# Reading a minibinder interface on a DUF5648 protein

The target is a DUF5648 domain-containing protein from Erysipelotrichaceae.

Target sequence: MYRVYNPNSGEHFYTANEKEKDALVELGWQYEGVGWKAPGEGTPVYRLYNKYGGEHHYTMNEKEKDALVKLGWTDEGIGWNSADENGRPVYRDYNPNAHANNHNYTANKKEHTALIGFGWNDESIGWYAAY

Starting minibinder: QPKRPPELSVEEAKDAFREIRREFKRENPAIFRWLYDEGTRLVRGMDYSPEEMAEIDAVIEEVR

Every structure here is a model, and every gain or loss of binding is computed rather than measured.

## The two helices and the N-terminal loop

W34, on the binder's second helix, rests against target H57, W73, Y94 and H103 and hydrogen-bonds to E64. Does W34R bind at least as well as the starting design, our first reference? No, it is predicted to fall far short. The variant finds no reliable binding position, probably because a flexible, charged chain cannot replace a broad ring among aromatic neighbours.

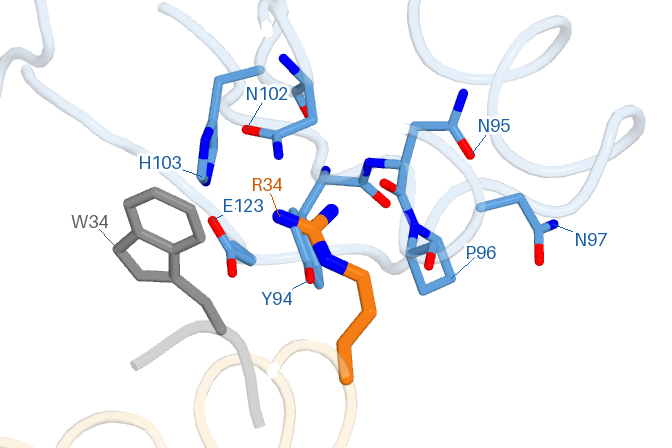
W34R laid onto the starting pose near target Y94, H103 and E123, with the old side chain gray, the new one orange and target residues blue. Dashes in these pictures mark polar contacts in a single prediction; the text follows the consensus of the predictions, so the two can differ.

E19, on the first helix, forms a salt bridge with target K70. Does E19Y retain, exceed or fall short of the reference's binding? It exceeds it in the prediction and becomes the reference. The tyrosine lies against target D66, A67 and K70 and hydrogen-bonds to the backbone of K63. Covering this stretch of helix seems worth more than an exposed charge pair.

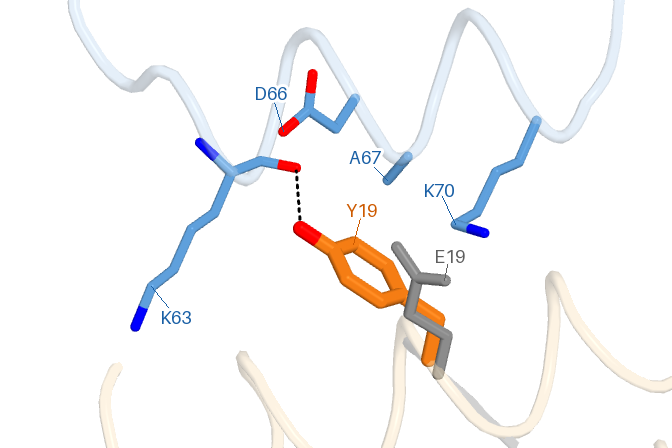
E19Y beside target K63, D66, A67 and K70.

E7, in the binder's N-terminal loop, pairs with target K51 and both touches and hydrogen-bonds to Y52. Is binding lost with E7K? Yes, predicted binding declines. The lysine only grazes Y52, and binder R4 loses that ring too. A positive charge near K51 likely loosens the loop.

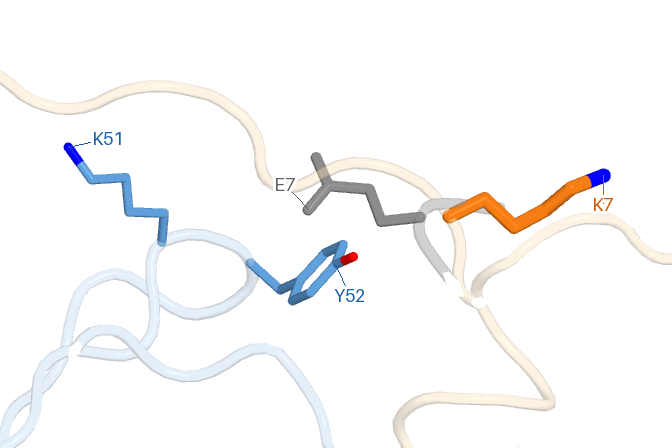
E7K with target K51 and Y52.

E38, on the second helix, leans on target W73 and hydrogen-bonds to it. Does E38R enhance affinity, reduce it or leave it alone? It reduces the computed affinity. Arginine gains a salt bridge to target E55 and a hydrogen bond to N102, but leaves W73, while binder F24 and L35 shed contacts. The new polar links apparently don't repay the lost packing.

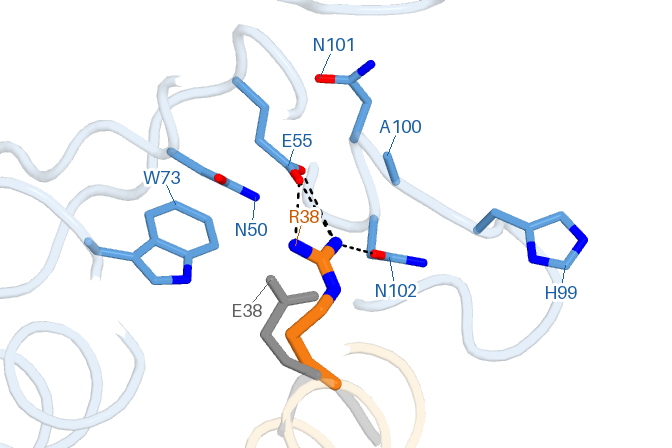
E38R among target E55, W73 and N102.

## Around the target's K70, Y94 and Y52

The next trial combines Y19W, at the tyrosine covering target D66, A67 and K70, with R33L, at a second-helix arginine that brushes Y94, P96 and N121. Does binding improve? No, it is predicted to drop sharply. L33 meets Y94, but W19 lacks the backbone hydrogen bond and the D66 contact, and binder D15 and A16 lose K70. The larger ring may unseat the first helix, though either substitution could be responsible.

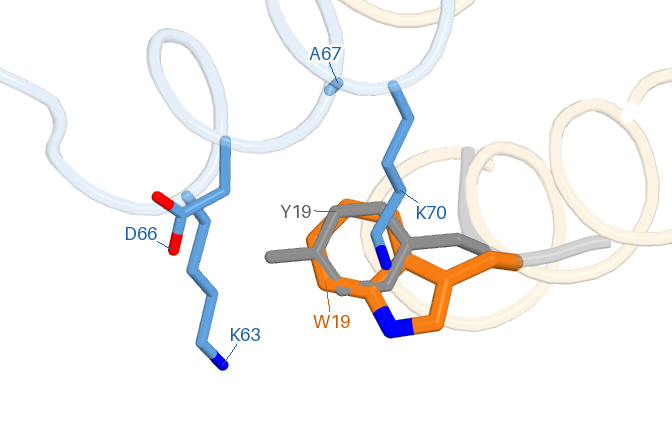
Y19W against target K63, D66, A67 and K70.

E7P replaces the loop's link to target K51 and Y52, and D37R replaces a second-helix aspartate hydrogen-bonded to Y94. Do they disrupt association? Yes, severely, in the model. Binder P5 and P6 pick up Y52, but P7 hardly reaches it, and R37 settles on target P96 instead of Y94. Giving up two polar anchors together may be the cost.

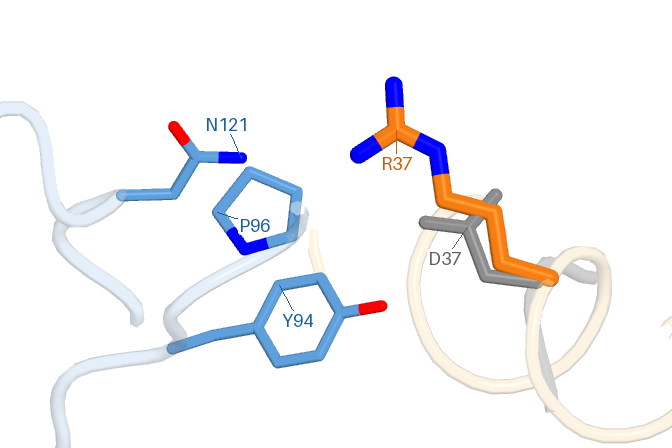
D37R near target Y94, P96 and N121.

Binder R4 lies on target Y52, while G39 in the second helix only skims L71. Can R4Q with G39W match the reference? No, the prediction is far weaker, and no dependable pose emerges. Tryptophan may not fit where glycine sat, but this pair cannot isolate that effect.

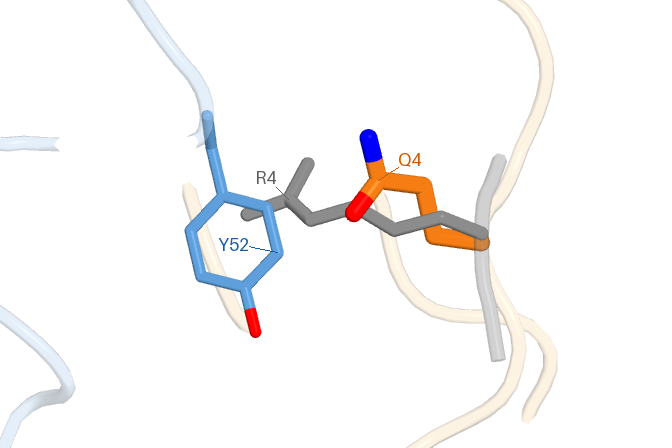
R4Q next to target Y52.

Y19D puts an acid in place of the ring covering target D66, A67 and K70. Is binding retained, exceeded or diminished? The model has it greatly diminished. A salt bridge to K70 returns, but the ring's packing and backbone hydrogen bond vanish, again suggesting that coverage matters more here than charge.

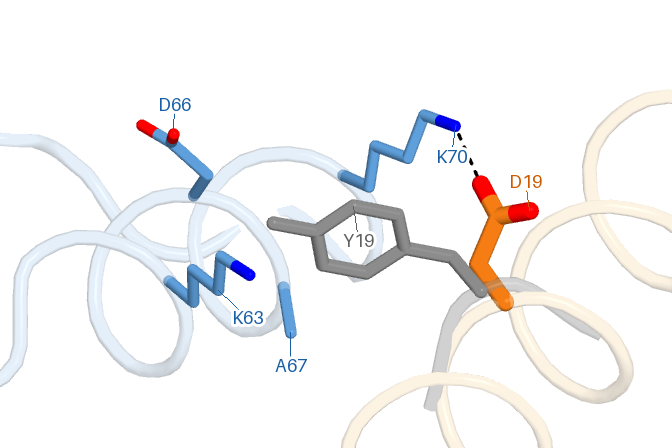
Y19D with target K63, D66, A67 and K70.

## Target K63 and the aromatic cluster

R4I changes the loop residue on target Y52, and E23V changes a first-helix glutamate salt-bridged to K63. Is binding lost? Yes, it is predicted to weaken. Both new side chains still touch their partners, so the missing salt bridge is a plausible cause, though it is not tested alone.

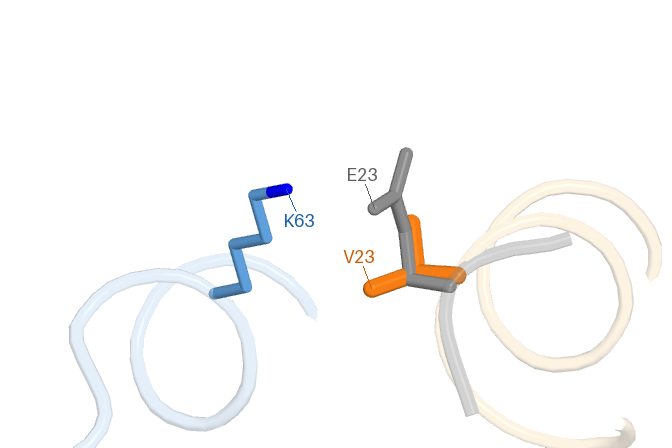
E23V beside target K63.

W34F shrinks the ring in the target's aromatic cluster, while E38Q neutralises the glutamate on W73. Is the pair enhancing, reducing or neutral for affinity? Strongly reducing, by prediction, with no convincing pose. Phenylalanine lacks the ring NH that can bond to target E64, and altering a nearby contact may compound the loss.

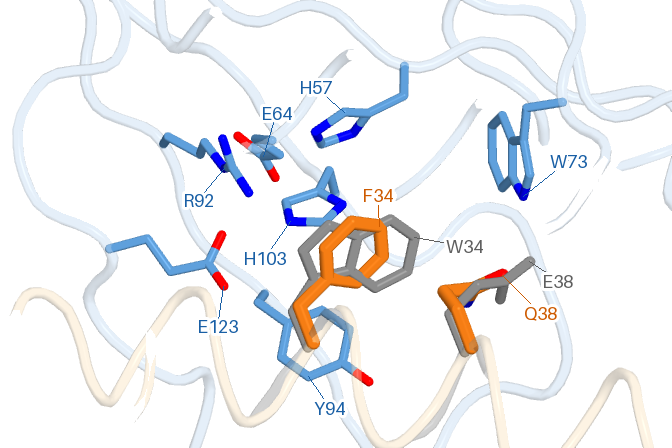
W34F and E38Q among target H57, E64, W73, Y94 and H103.

E23D shortens the binder's acid on target K63, and D37I removes its hydrogen-bonding group at Y94. Does this version bind better? No, computed binding is much worse, and the binder cannot be placed reliably. Aspartate may be too short for K63, and isoleucine's side chain cannot hydrogen-bond, but their shares are unknown.

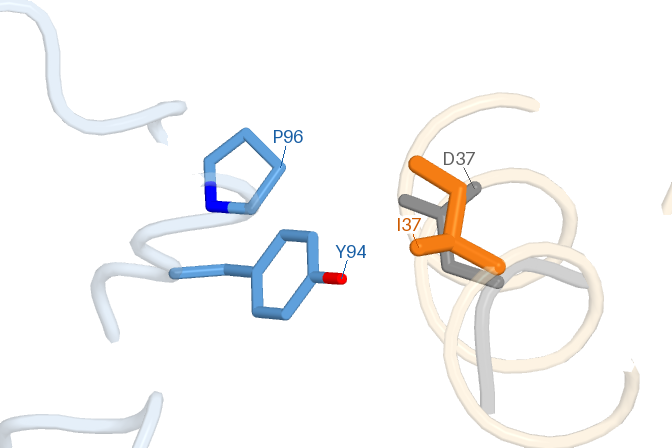
D37I near target Y94 and P96.

F24, on the first helix, touches target N61, K63 and E64, and L42, on the second, touches L71. Do F24L and L42V disrupt association? No, they are predicted to promote it, and both enter the reference. L24 keeps only K63, V42 scarcely reaches L71, and Y19 loses its backbone hydrogen bond. However, binder E27 gains a salt bridge to K63, and I20 shifts from L71 to A67. Smaller side chains may let the helices settle differently, though neither substitution can claim the credit.

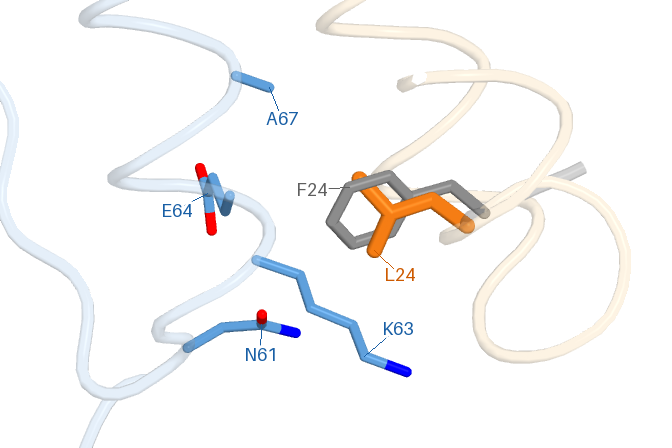
F24L with target N61, K63, E64 and A67.

## From target H99 to A67

Binder K3 has no lasting target contact, whereas R41, on the second helix, lies on H99 and hydrogen-bonds to its backbone. Does K3R with R41E clear the bar set by the reference? No, it misses widely in the prediction. R3 stays unengaged, and E41 still touches and hydrogen-bonds to H99, although the backbone bond is gone. The charge reversal is the likelier cause, but the contacts don't explain so large a drop.

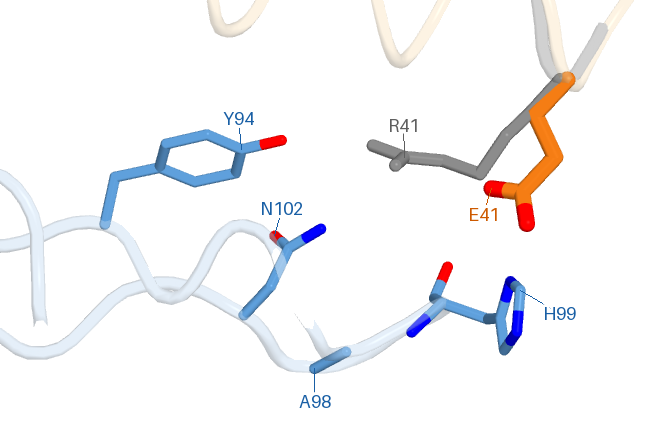
R41E near target Y94, A98, H99 and N102.

W34F again alters the ring in the aromatic cluster, now alongside V42L, at the valine skimming target L71. Does binding hold, rise or fall? Predicted binding falls. L42 and binder I20 regain L71, and F34 touches target H57, L68, Y94 and H103, but the W73 contact and E64 hydrogen bond are lost. This fits a preference for tryptophan, although restoring leucine may also contribute.

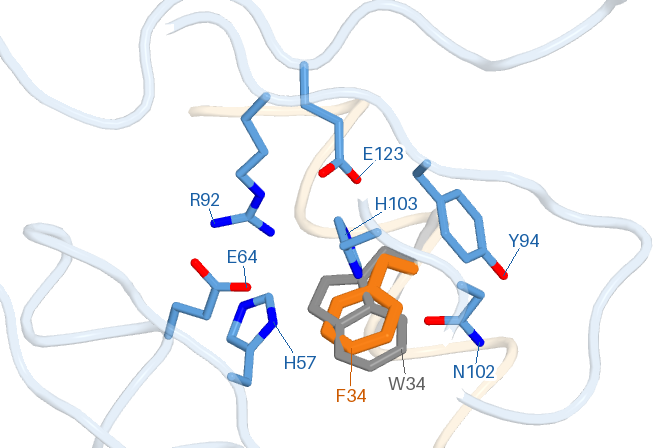
W34F among target H57, E64, Y94 and H103.

On the first helix, I20 sits against target A67 and E23 pairs with K63. Is binding lost with I20L and E23S? Yes, heavily, according to the model, which gives no trustworthy pose. Every trial replacing E23 has scored lower, hinting that its reach and charge matter, but each carries a second substitution.

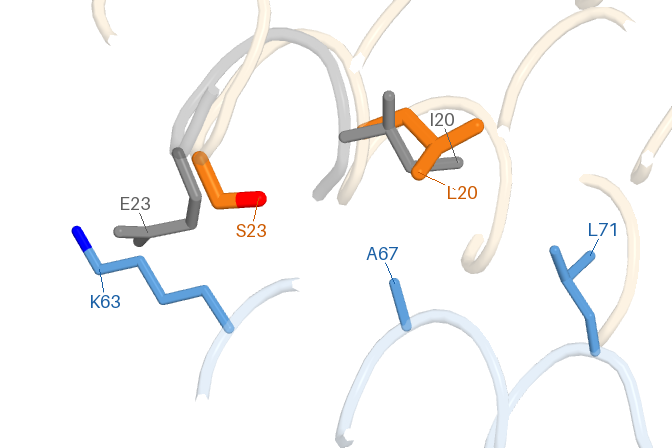
I20L and E23S facing target K63, A67 and L71.

## Beside the target's L71

R26, on the first helix, makes no persistent target contact, and V42 just brushes L71. Do R26G and V42E raise affinity, lower it or neither? They raise the predicted affinity, and both join the reference. G26 stays out of contact, while E42 hydrogen-bonds to target W73. Binder E38 loses its own bond to W73, and E7 loses its salt bridge to K51. Glutamate may be better placed for W73 at position 42, but an indirect effect of G26 remains possible.

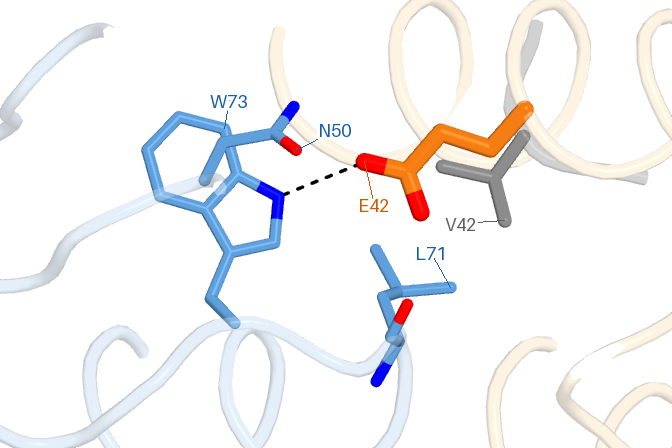
V42E with target N50, L71 and W73.

G39L adds a side chain where the binder's glycine barely meets target L71. Does binding improve? No, a steep decline is predicted. Leucine does reach L71, but binder A16 loses K70 and L71, and I20 loses A67. The extra bulk seems to wedge the first helix away, consistent with the trial containing G39W.

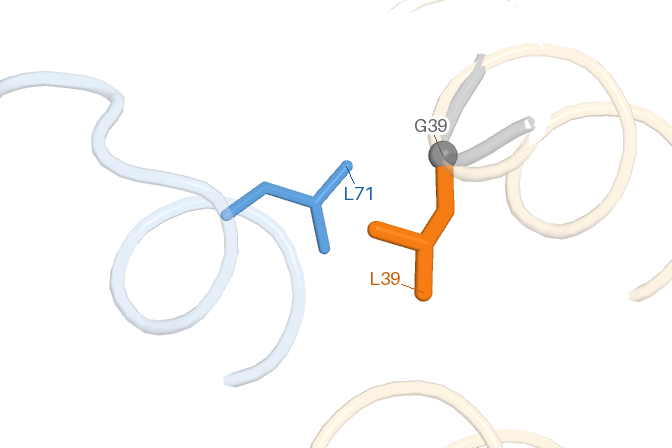
G39L against target L71.

Binder A16 nestles against target K70 and L71, and R33 lightly touches N121. Do A16V and R33L disrupt association? Yes, the computed loss is large, with no credible pose. Valine may crowd a tight spot, but R33L also appeared in an earlier steep decline, so the cause stays open.

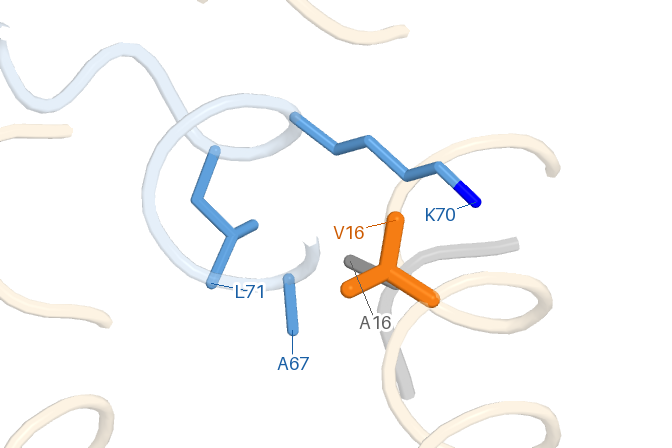
A16V beside target A67, K70 and L71.

## What the target wants

The best design carries E19Y, F24L, R26G and L42E. It has a confidently modelled interface and is predicted to bind far better than the start.

Final minibinder: QPKRPPELSVEEAKDAFRYIRRELKGENPAIFRWLYDEGTREVRGMDYSPEEMAEIDAVIEEVR

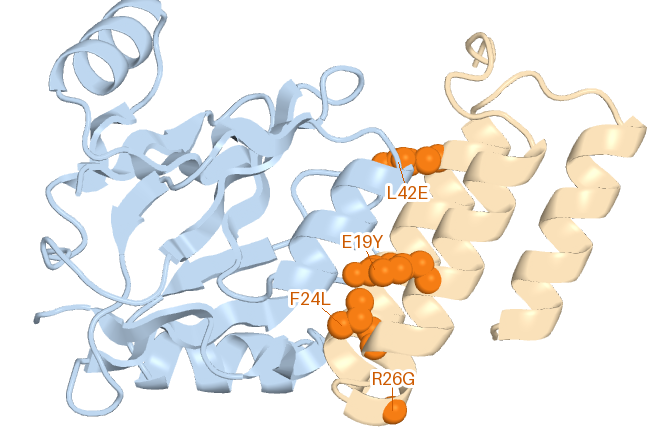
The final complex, with the target pale blue, the binder pale orange and side chains that differ from the start as orange spheres.

On the binder's second helix, the predictions favor tryptophan at 34, filling the cluster of target H57, W73, Y94 and H103 and bonding to E64. Around it they favor D37 on Y94, E38 and E42 at W73, and R41 on H99. Binder I31 and L35 also pack against the target's helix, though neither was varied.

On the first helix, they favor tyrosine at 19 across target D66, A67 and K70, compact hydrophobic residues at 16, 20 and 24, and glutamates at 23 and 27 for K63. In the loop, R4 and E7 hold target Y52. Many of these preferences rest on paired substitutions and are tentative.

The clearest things to avoid are bulk at 39, an acid at 19, and a positive charge at 7, 34 or 38. In these models, a new contact seldom pays when it displaces packing already in place.